The target is the CsbD-like domain-containing protein of Rhodoferax sp. TH121.

Target sequence: MKDAARYWALVESNWKQLAGQAKAQWGKFTDEELTAIAGRREQFMGKLQEHYALSTLEVERQMAQWARKASEPWFKKPPEKDTPS

Starting antibody Fv, numbered sequentially along each chain: VH: QVQLVQSGAEVKKPGSSVKVSCKASGGTFSDFIYSWVRQAPGQGLEWMGGIFPIFDTTNYAQKFQGRVTITADESTSTAYMELSSLRSEDTAVYYCARNVGDPDDSSSSSGGLGYIWGQGTTVTVSS VL: QSALTQPASVSASPGQSITISCTGTSSDVSRYEYVSWYQQHPGKAPKLLIFDVSKRPSGVSHRFSGSKSGNTASLTISGLQAEDEADYYCASDDYKKGNVFGTGTKVTVL

Predicted structure:
Amino acid sequence: MKDAARYWALVESNWKQLAGQAKAQWGKFTDEELTAIAGRREQFMGKLQEHYALSTLEVERQMAQWARKASEPWFKKPPEKDTPS
Amino acid sequence: QVQLVQSGAEVKKPGSSVKVSCKASGGTFSDFIYSWVRQAPGQGLEWMGGIFPIFDTTNYAQKFQGRVTITADESTSTAYMELSSLRSEDTAVYYCARNVGDPDDSSSSSGGLGYIWGQGTTVTVSS
Amino acid sequence: QSALTQPASVSASPGQSITISCTGTSSDVSRYEYVSWYQQHPGKAPKLLIFDVSKRPSGVSHRFSGSKSGNTASLTISGLQAEDEADYYCASDDYKKGNVFGTGTKVTVL
């Protein structure tokens, strides 16, 4: 499973703890918008693109980078496939 | 030091296709946007499109929509650009470029479209 | 579809300062949070000078600075040197067009 997909799932699950950090990262969001988004990836992406006029490529890159760091307290690496030793 | 090494020069006939490779070495591959930028002789830089390999997301400049295909192979750390239905005006140097945000900078920095550039690949289209 | 507009050429003597403008035509430059500038010497790949309007990558001289006001981004080269003779391009990320380059500026050191 790709770690990038897991990072945003963790962000959504912990949104109440992470919404303030998202606002610090992207200051154009309002608290009302962040509450309404509730950590849902597609809604956050749409608002981020709207606020910053960014391409889908750059929005996805920024979200992936942020989600990786923001989710670190809850992230565990999956076991290696076919552990040979 | 991260490097982007592109495939060698190509001479093509009108109506054919070209596929240029861009191999990333010296770092991670998937966390970055790879763009393709071309420059015809005596002309400026022209963005053709890009890819974000983590989600396989592509975006193409309208001018090239339908003729360009950009792909990435994570297992070989290589991005590709294929341009079809070549014409003489497609004669240009084709660059790949990787954006970079500073990995330690959590602000929404983009690093521009091209922090690291390949050496360029000359494609000549002539009958 | 128009590119970002730059002057075609700028010239000055060594030690002087120059400013290169980058102005949106059909796009709103006032929303350009992510303007970058590139230097290109003949036969070479472009080199990033400025990103995010005003930030310099490591290894780029402090003589290069960037700013934005209204619909115009600007690159300033202070203390002009012979090696600054090159082509200069701005670029911006636009959600509708993707990345858009400026028309390019040739800097000549007299």

All structures and binding effects described here come from computation, not measurement.

## Mutant 1: CDR-H2 and CDR-L3

The first mutant combines heavy-chain I54V + light-chain D93W. In the parent, the best design so far, the I54 backbone hydrogen-bonds to target K2, and D93 to both the side chain and backbone of target S55. Predicted binding is far weaker, with no reliable placement on the target. Tryptophan may be too bulky for the polar site at S55, though the valine could also contribute.

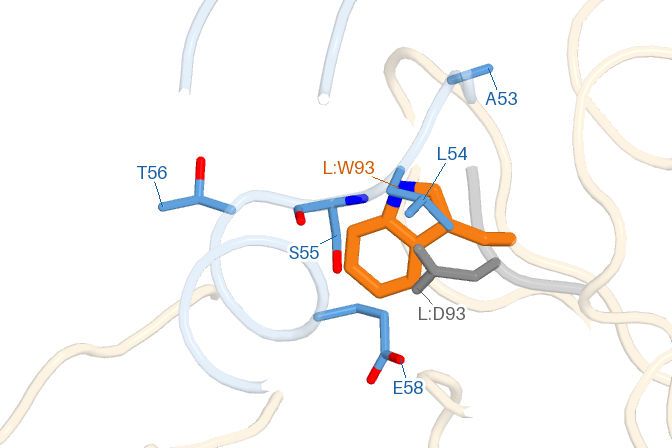
Light-chain D93W overlaid on the parent's pose near target S55 and E58, with the old side chain gray, the new one orange and target residues blue. Throughout, dashed lines are the polar contacts of just the one model drawn; a bond that most other predictions lack is treated as absent in the text.

## Mutant 2: three loops

Next come heavy-chain F52Q + P103E and light-chain D93Q. F52 lies against target E60, R61 and A64, P103 grazes Q65, and D93 bonds to S55. The modelled interface deteriorates. Q52 retains only R61, E103 finds no lasting partner, and Q93 keeps the bond to the S55 backbone but not its side chain. Lost aromatic packing is a plausible cause, but the swaps cannot be separated.

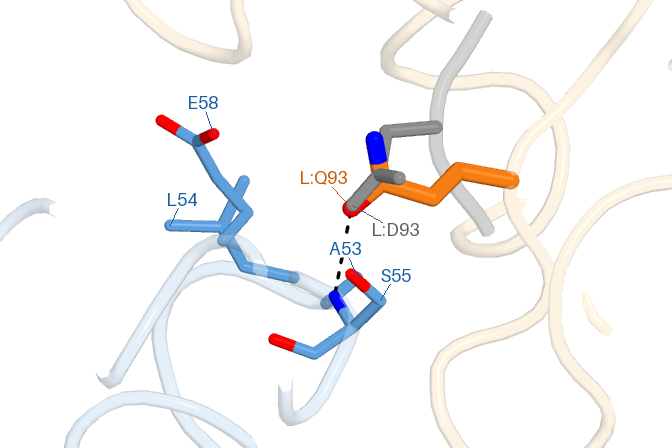
Light-chain D93Q beside target A53, L54, S55 and E58.

## Mutant 3: heavy-chain 109

Heavy-chain S109N alters a CDR-H3 residue whose backbone hydrogen-bonds to target R61. The mutant scores level with the parent. Asparagine loses that bond and brushes several target residues, including W26, Q62 and Q65, perhaps trading one defined contact for diffuse ones.

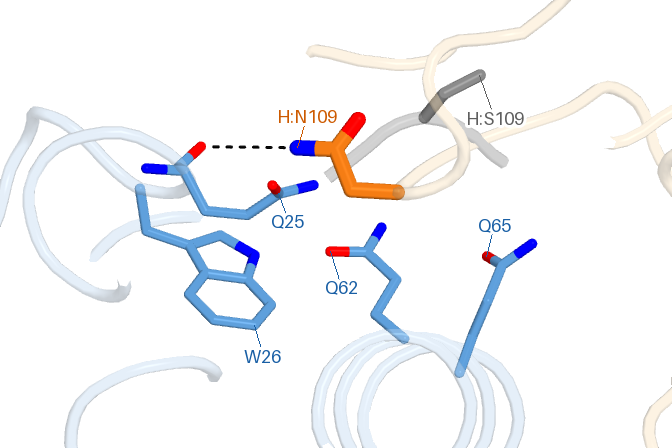
Heavy-chain S109N near target Q25, W26, Q62 and Q65, with the parent overlaid on the new pose.

## Mutant 4: CDR-H2 and CDR-L1

In heavy-chain N59A + light-chain R31Q, the old residues touch target L57 and A53, respectively. Predicted binding is essentially unchanged. Alanine still reaches L57, while glutamine makes no persistent contact. Neither the amide nor the arginine appears essential.

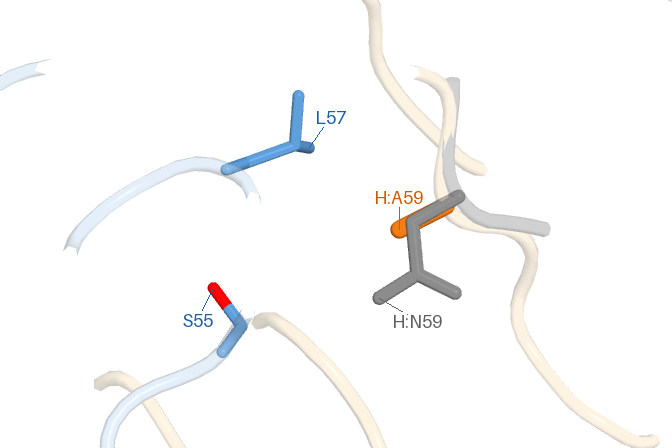
Heavy-chain N59A beside target S55 and L57.

## Mutant 5: CDR-H3 and CDR-L1

Heavy-chain S108A + light-chain R31I replaces a serine that skims target Q25, W26 and Q62, and the arginine at target A53. The calculation has no clear preference. A108 only grazes W26 and Q62, and I31 does not engage, again suggesting that R31 contributes little.

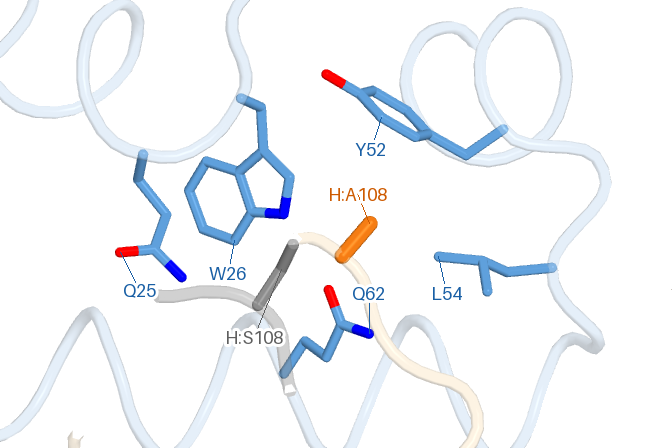
Heavy-chain S108A near target Q25, W26 and Q62.

## Mutant 6: light-chain 95

Light-chain Y95F removes the hydroxyl from a CDR-L3 ring that rests on target Q49, A53 and L54; the residue also shares a backbone hydrogen bond with A53. The mutant scores about the same as the parent. Phenylalanine keeps A53 and L54 but loses Q49 and the bond, so the ring's nonpolar contact probably matters most.

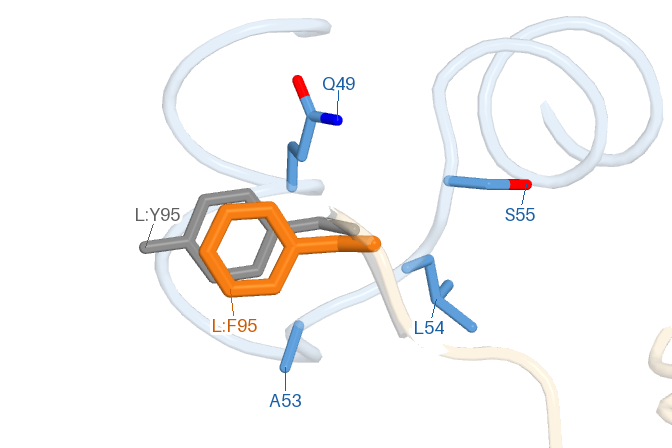
Light-chain Y95F against target Q49, A53, L54 and S55.

## Mutant 7: heavy-chain 52, 107 and 110

The swaps are heavy-chain F52G + S107G + S110I. F52 covers target E60, R61 and A64, while S107 lightly touches Q25, and S110 skims E58 and R61. This is a poorer predicted binder, and its position on the target is uncertain. Deleting the ring likely leaves a gap, and the glycines may loosen both loops.

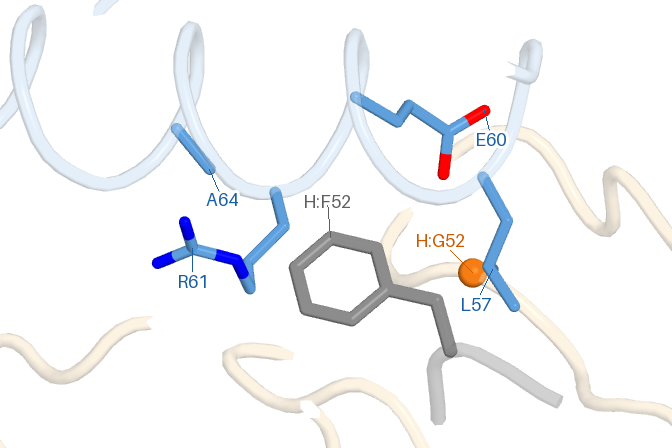
Heavy-chain F52G beside target L57, E60, R61 and A64.

## Mutant 8: heavy-chain 52

Heavy-chain F52W, made alone, enlarges the ring lying on the target helix at E60, R61 and A64. The calculation strongly disfavors it and finds no dependable binding arrangement. The site seems to suit phenylalanine's size and shape, with too little room for an indole.

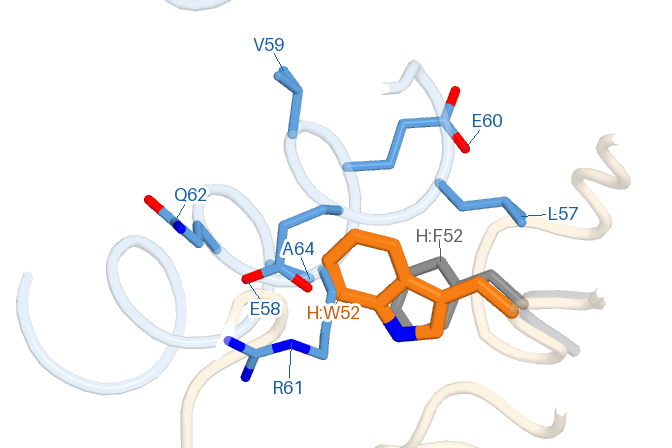
Heavy-chain F52W overlaid on the parent's pose near target E60, R61 and A64.

## Mutant 9: CDR-H2 and CDR-L3

Heavy-chain F55V + T57S now accompanies light-chain Y95F. F55 contacts target A4, R41 and E60; T57 touches L57 and hydrogen-bonds to E60; Y95 rests on Q49, A53 and L54. The modelled interface improves, and this mutant becomes the parent.

V55 touches only E60, S57 keeps its hydrogen bond, and F95 retains the ring's packing partners. Light-chain Y34 gains a bond to the target Y52 backbone, while light-chain E33 loses its salt bridge to target K28. Since Y95F alone was neutral, the smaller heavy-chain residues may help the antibody settle, although neither is tested alone.

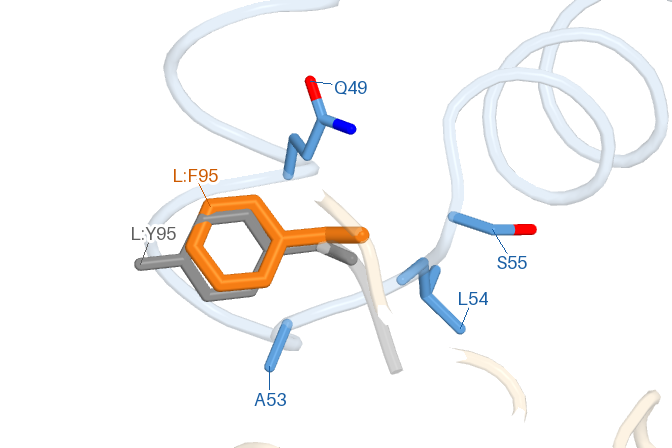
Light-chain Y95F beside target Q49, A53, L54 and S55.

## Mutant 10: heavy-chain 55 and 102

Heavy-chain V55K + D102E changes the valine against target E60 and a CDR-H3 aspartate that grazes R61 and Q65. The mutant scores far below the parent and cannot be placed with confidence. Lysine might be expected to pair with E60, but target R41 and R61 are also nearby and could repel it. The longer glutamate may share responsibility.

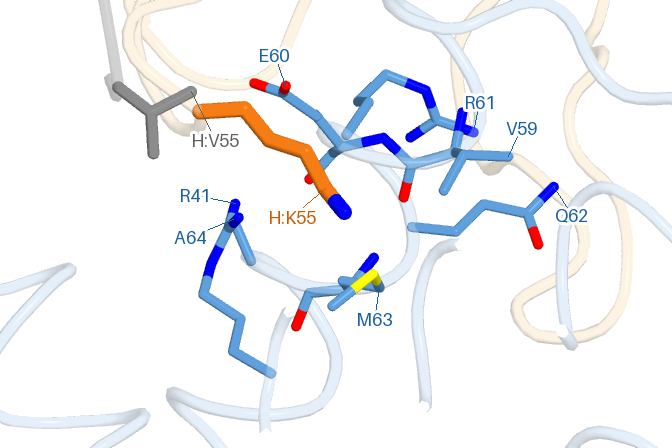
Heavy-chain V55K overlaid on the parent's pose near target R41, E60 and R61.

## Mutant 11: heavy-chain 33

Heavy-chain I33T puts a smaller, polar residue in CDR-H1, where isoleucine meets target L57, E58 and R61. Predicted binding is much weaker. Threonine still touches L57 and R61 but loses E58; heavy-chain N59 also loses L57, and light-chain Y34 its bond to target Y52. Isoleucine probably covers the leucine and the nonpolar stems of the charged residues better.

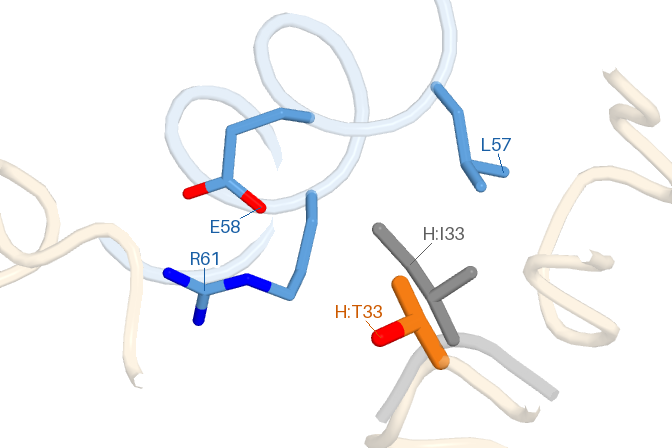
Heavy-chain I33T against target L57, E58 and R61.

## Mutant 12: heavy-chain 33 and 52

Heavy-chain I33S + F52I changes both residues that flank target R61, with I33 also touching L57 and E58, and F52 touching E60 and A64. The pair is disfavored by the calculation. S33 scarcely reaches R61, I52 contacts L57 and R61, and heavy-chain S57 loses its bond to E60. Reduced nonpolar coverage is again the likely cost. New contacts from heavy-chain D31 and I54 may explain why the drop is smaller than for I33T.

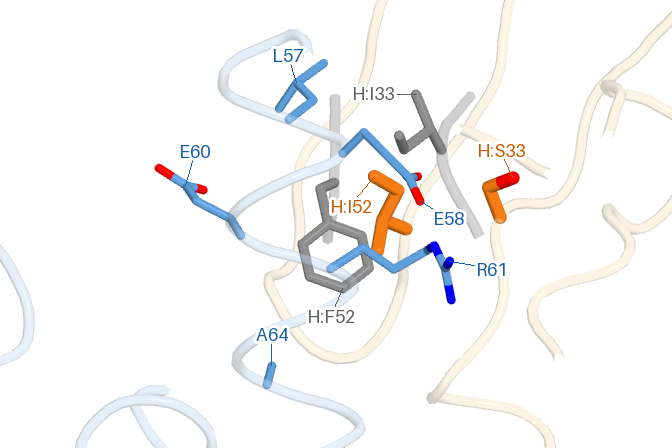
Heavy-chain I33S + F52I near target L57, E58, E60, R61 and A64.

## Mutant 13: heavy-chain 108 and 110

Heavy-chain S108P + S110V replaces CDR-H3 serines: in this parent, S108 has no stable partner and S110 just reaches target E58. The result is a better predicted binder and the new parent. P108 sits against target W26 and Q62, V110 lies on E58, and the intervening S109 backbone bonds to R61. Both swaps add nonpolar surface, and proline may also stiffen the loop, but their shares are unknown.

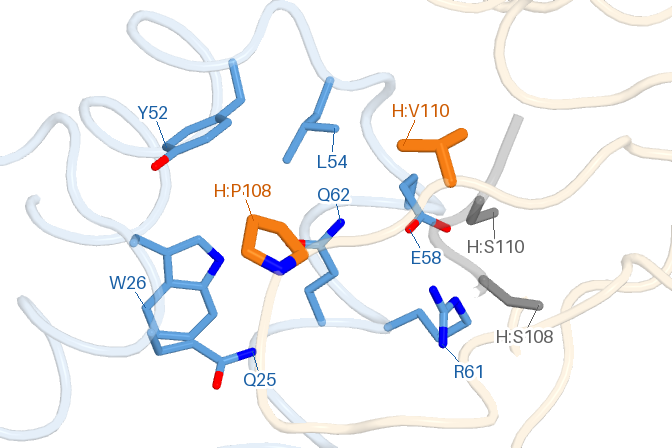
Heavy-chain S108P + S110V near target W26, E58, R61 and Q62.

## Mutant 14: light-chain 94

Light-chain D94I replaces a CDR-L3 aspartate with no consistent target contact. Predicted binding is stronger, and the swap is carried forward. Isoleucine itself only brushes target L54 and S55. Its light-chain neighbours adjust: E33 gains contact with A53, D93 with S55, and F95 with E50 in place of L54. The benefit may be indirect, through loop shape or less negative charge facing a target surface that includes E50 and E58.

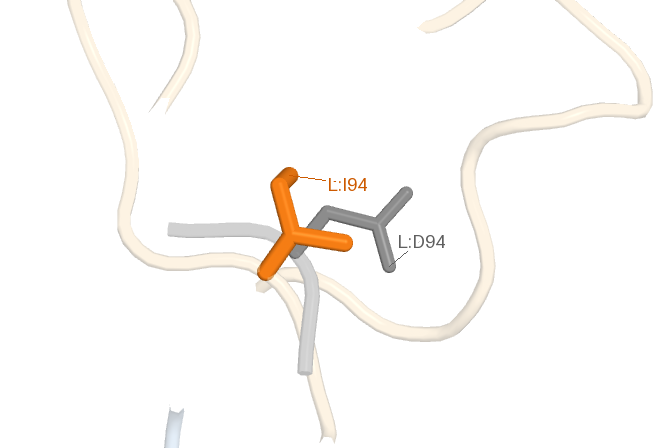
Light-chain D94I, with no target residue near enough to be drawn.

## Mutant 15: heavy-chain 50, 57 and 99

Heavy-chain G50Q + S57Y + N99D alters residues with only light contacts: G50 with target L57, S57 with L57 and E60, and N99 with E58 and R61. The modelled interface deteriorates sharply, leaving no trustworthy pose. Glutamine and tyrosine may crowd L57, and aspartate may repel E58, but no single cause can be assigned.

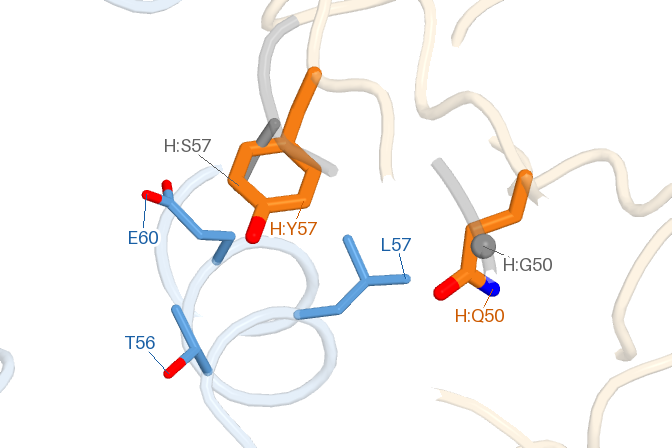
Heavy-chain G50Q + S57Y near target T56, L57 and E60.

## Mutant 16: heavy-chain 59

Heavy-chain N59D adds a negative charge where asparagine touches target L57. It scores below the parent. The L57 contact survives, but light-chain K96 and K97 lose their backbone hydrogen bonds to target T56. Because alanine was tolerated here in mutant 4, the likely problem is a carboxylate beside the leucine, on a helix that already carries E58 and E60.

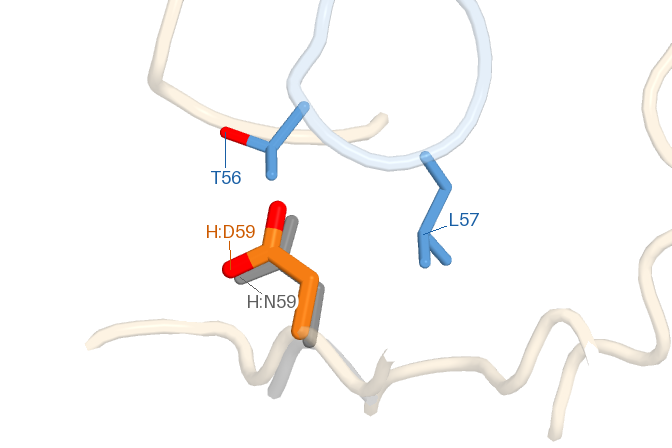
Heavy-chain N59D beside target T56 and L57.

## Mutant 17: heavy-chain 103

Heavy-chain P103L changes a CDR-H3 proline that has no regular partner on the target. Predicted binding holds about steady, and the parent is kept. Leucine likewise stays unengaged, although the heavy-chain D31 backbone gains a bond to target Q65. The position appears peripheral.

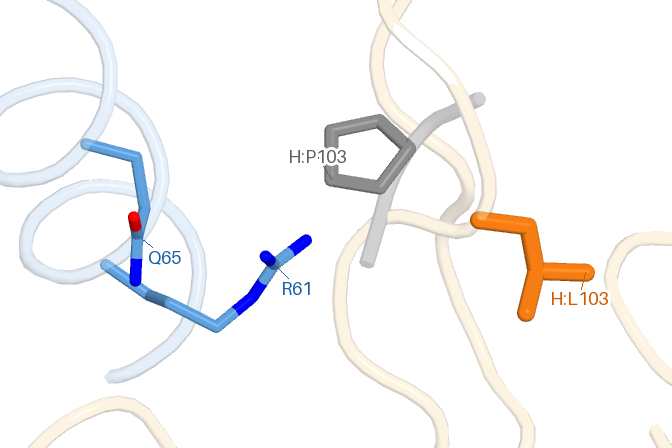
Heavy-chain P103L near target R61 and Q65.

## What the predictions favor

The best design is mutant 14, a far better predicted binder than the start, with a confidently modelled interface. It carries heavy-chain F55V + T57S + S108P + S110V and light-chain D94I + Y95F.

Final sequence: VH: QVQLVQSGAEVKKPGSSVKVSCKASGGTFSDFIYSWVRQAPGQGLEWMGGIFPIVDSTNYAQKFQGRVTITADESTSTAYMELSSLRSEDTAVYYCARNVGDPDDSSPSVGGLGYIWGQGTTVTVSS VL: QSALTQPASVSASPGQSITISCTGTSSDVSRYEYVSWYQQHPGKAPKLLIFDVSKRPSGVSHRFSGSKSGNTASLTISGLQAEDEADYYCASDIFKKGNVFGTGTKVTVL

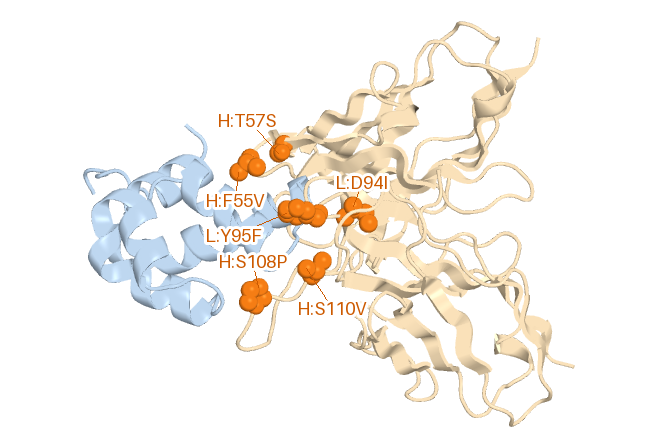
The final complex, with the target pale blue, the binder pale orange and side chains that differ from the start as orange spheres.

On the target helix from L57 to A64, the predictions favor closely fitted nonpolar side chains: isoleucine at heavy-chain 33 and phenylalanine at 52. Compact residues at heavy-chain 55 and 57 suit the area around target E60, while proline at 108 and valine at 110 extend the packing to target W26, Q62 and E58. Heavy-chain D31 and E74 form salt bridges with target R68 and K2.

Around the target loop from A53 to S55, the favored light chain has an aromatic ring at 95, isoleucine rather than aspartate at 94, and D93 hydrogen-bonded to S55. The backbones of light-chain K96 and K97 bond to target T56. Light-chain 31 and heavy-chain 103 and 109 appear more tolerant.

The calculations disfavor small polar residues at heavy-chain 33, tryptophan at 52 and aspartate at 59. With less certainty, because the swaps came in combination, they also argue against smaller residues at heavy-chain 52, bulk at 50 and 57, lysine at 55, and tryptophan at light-chain 93.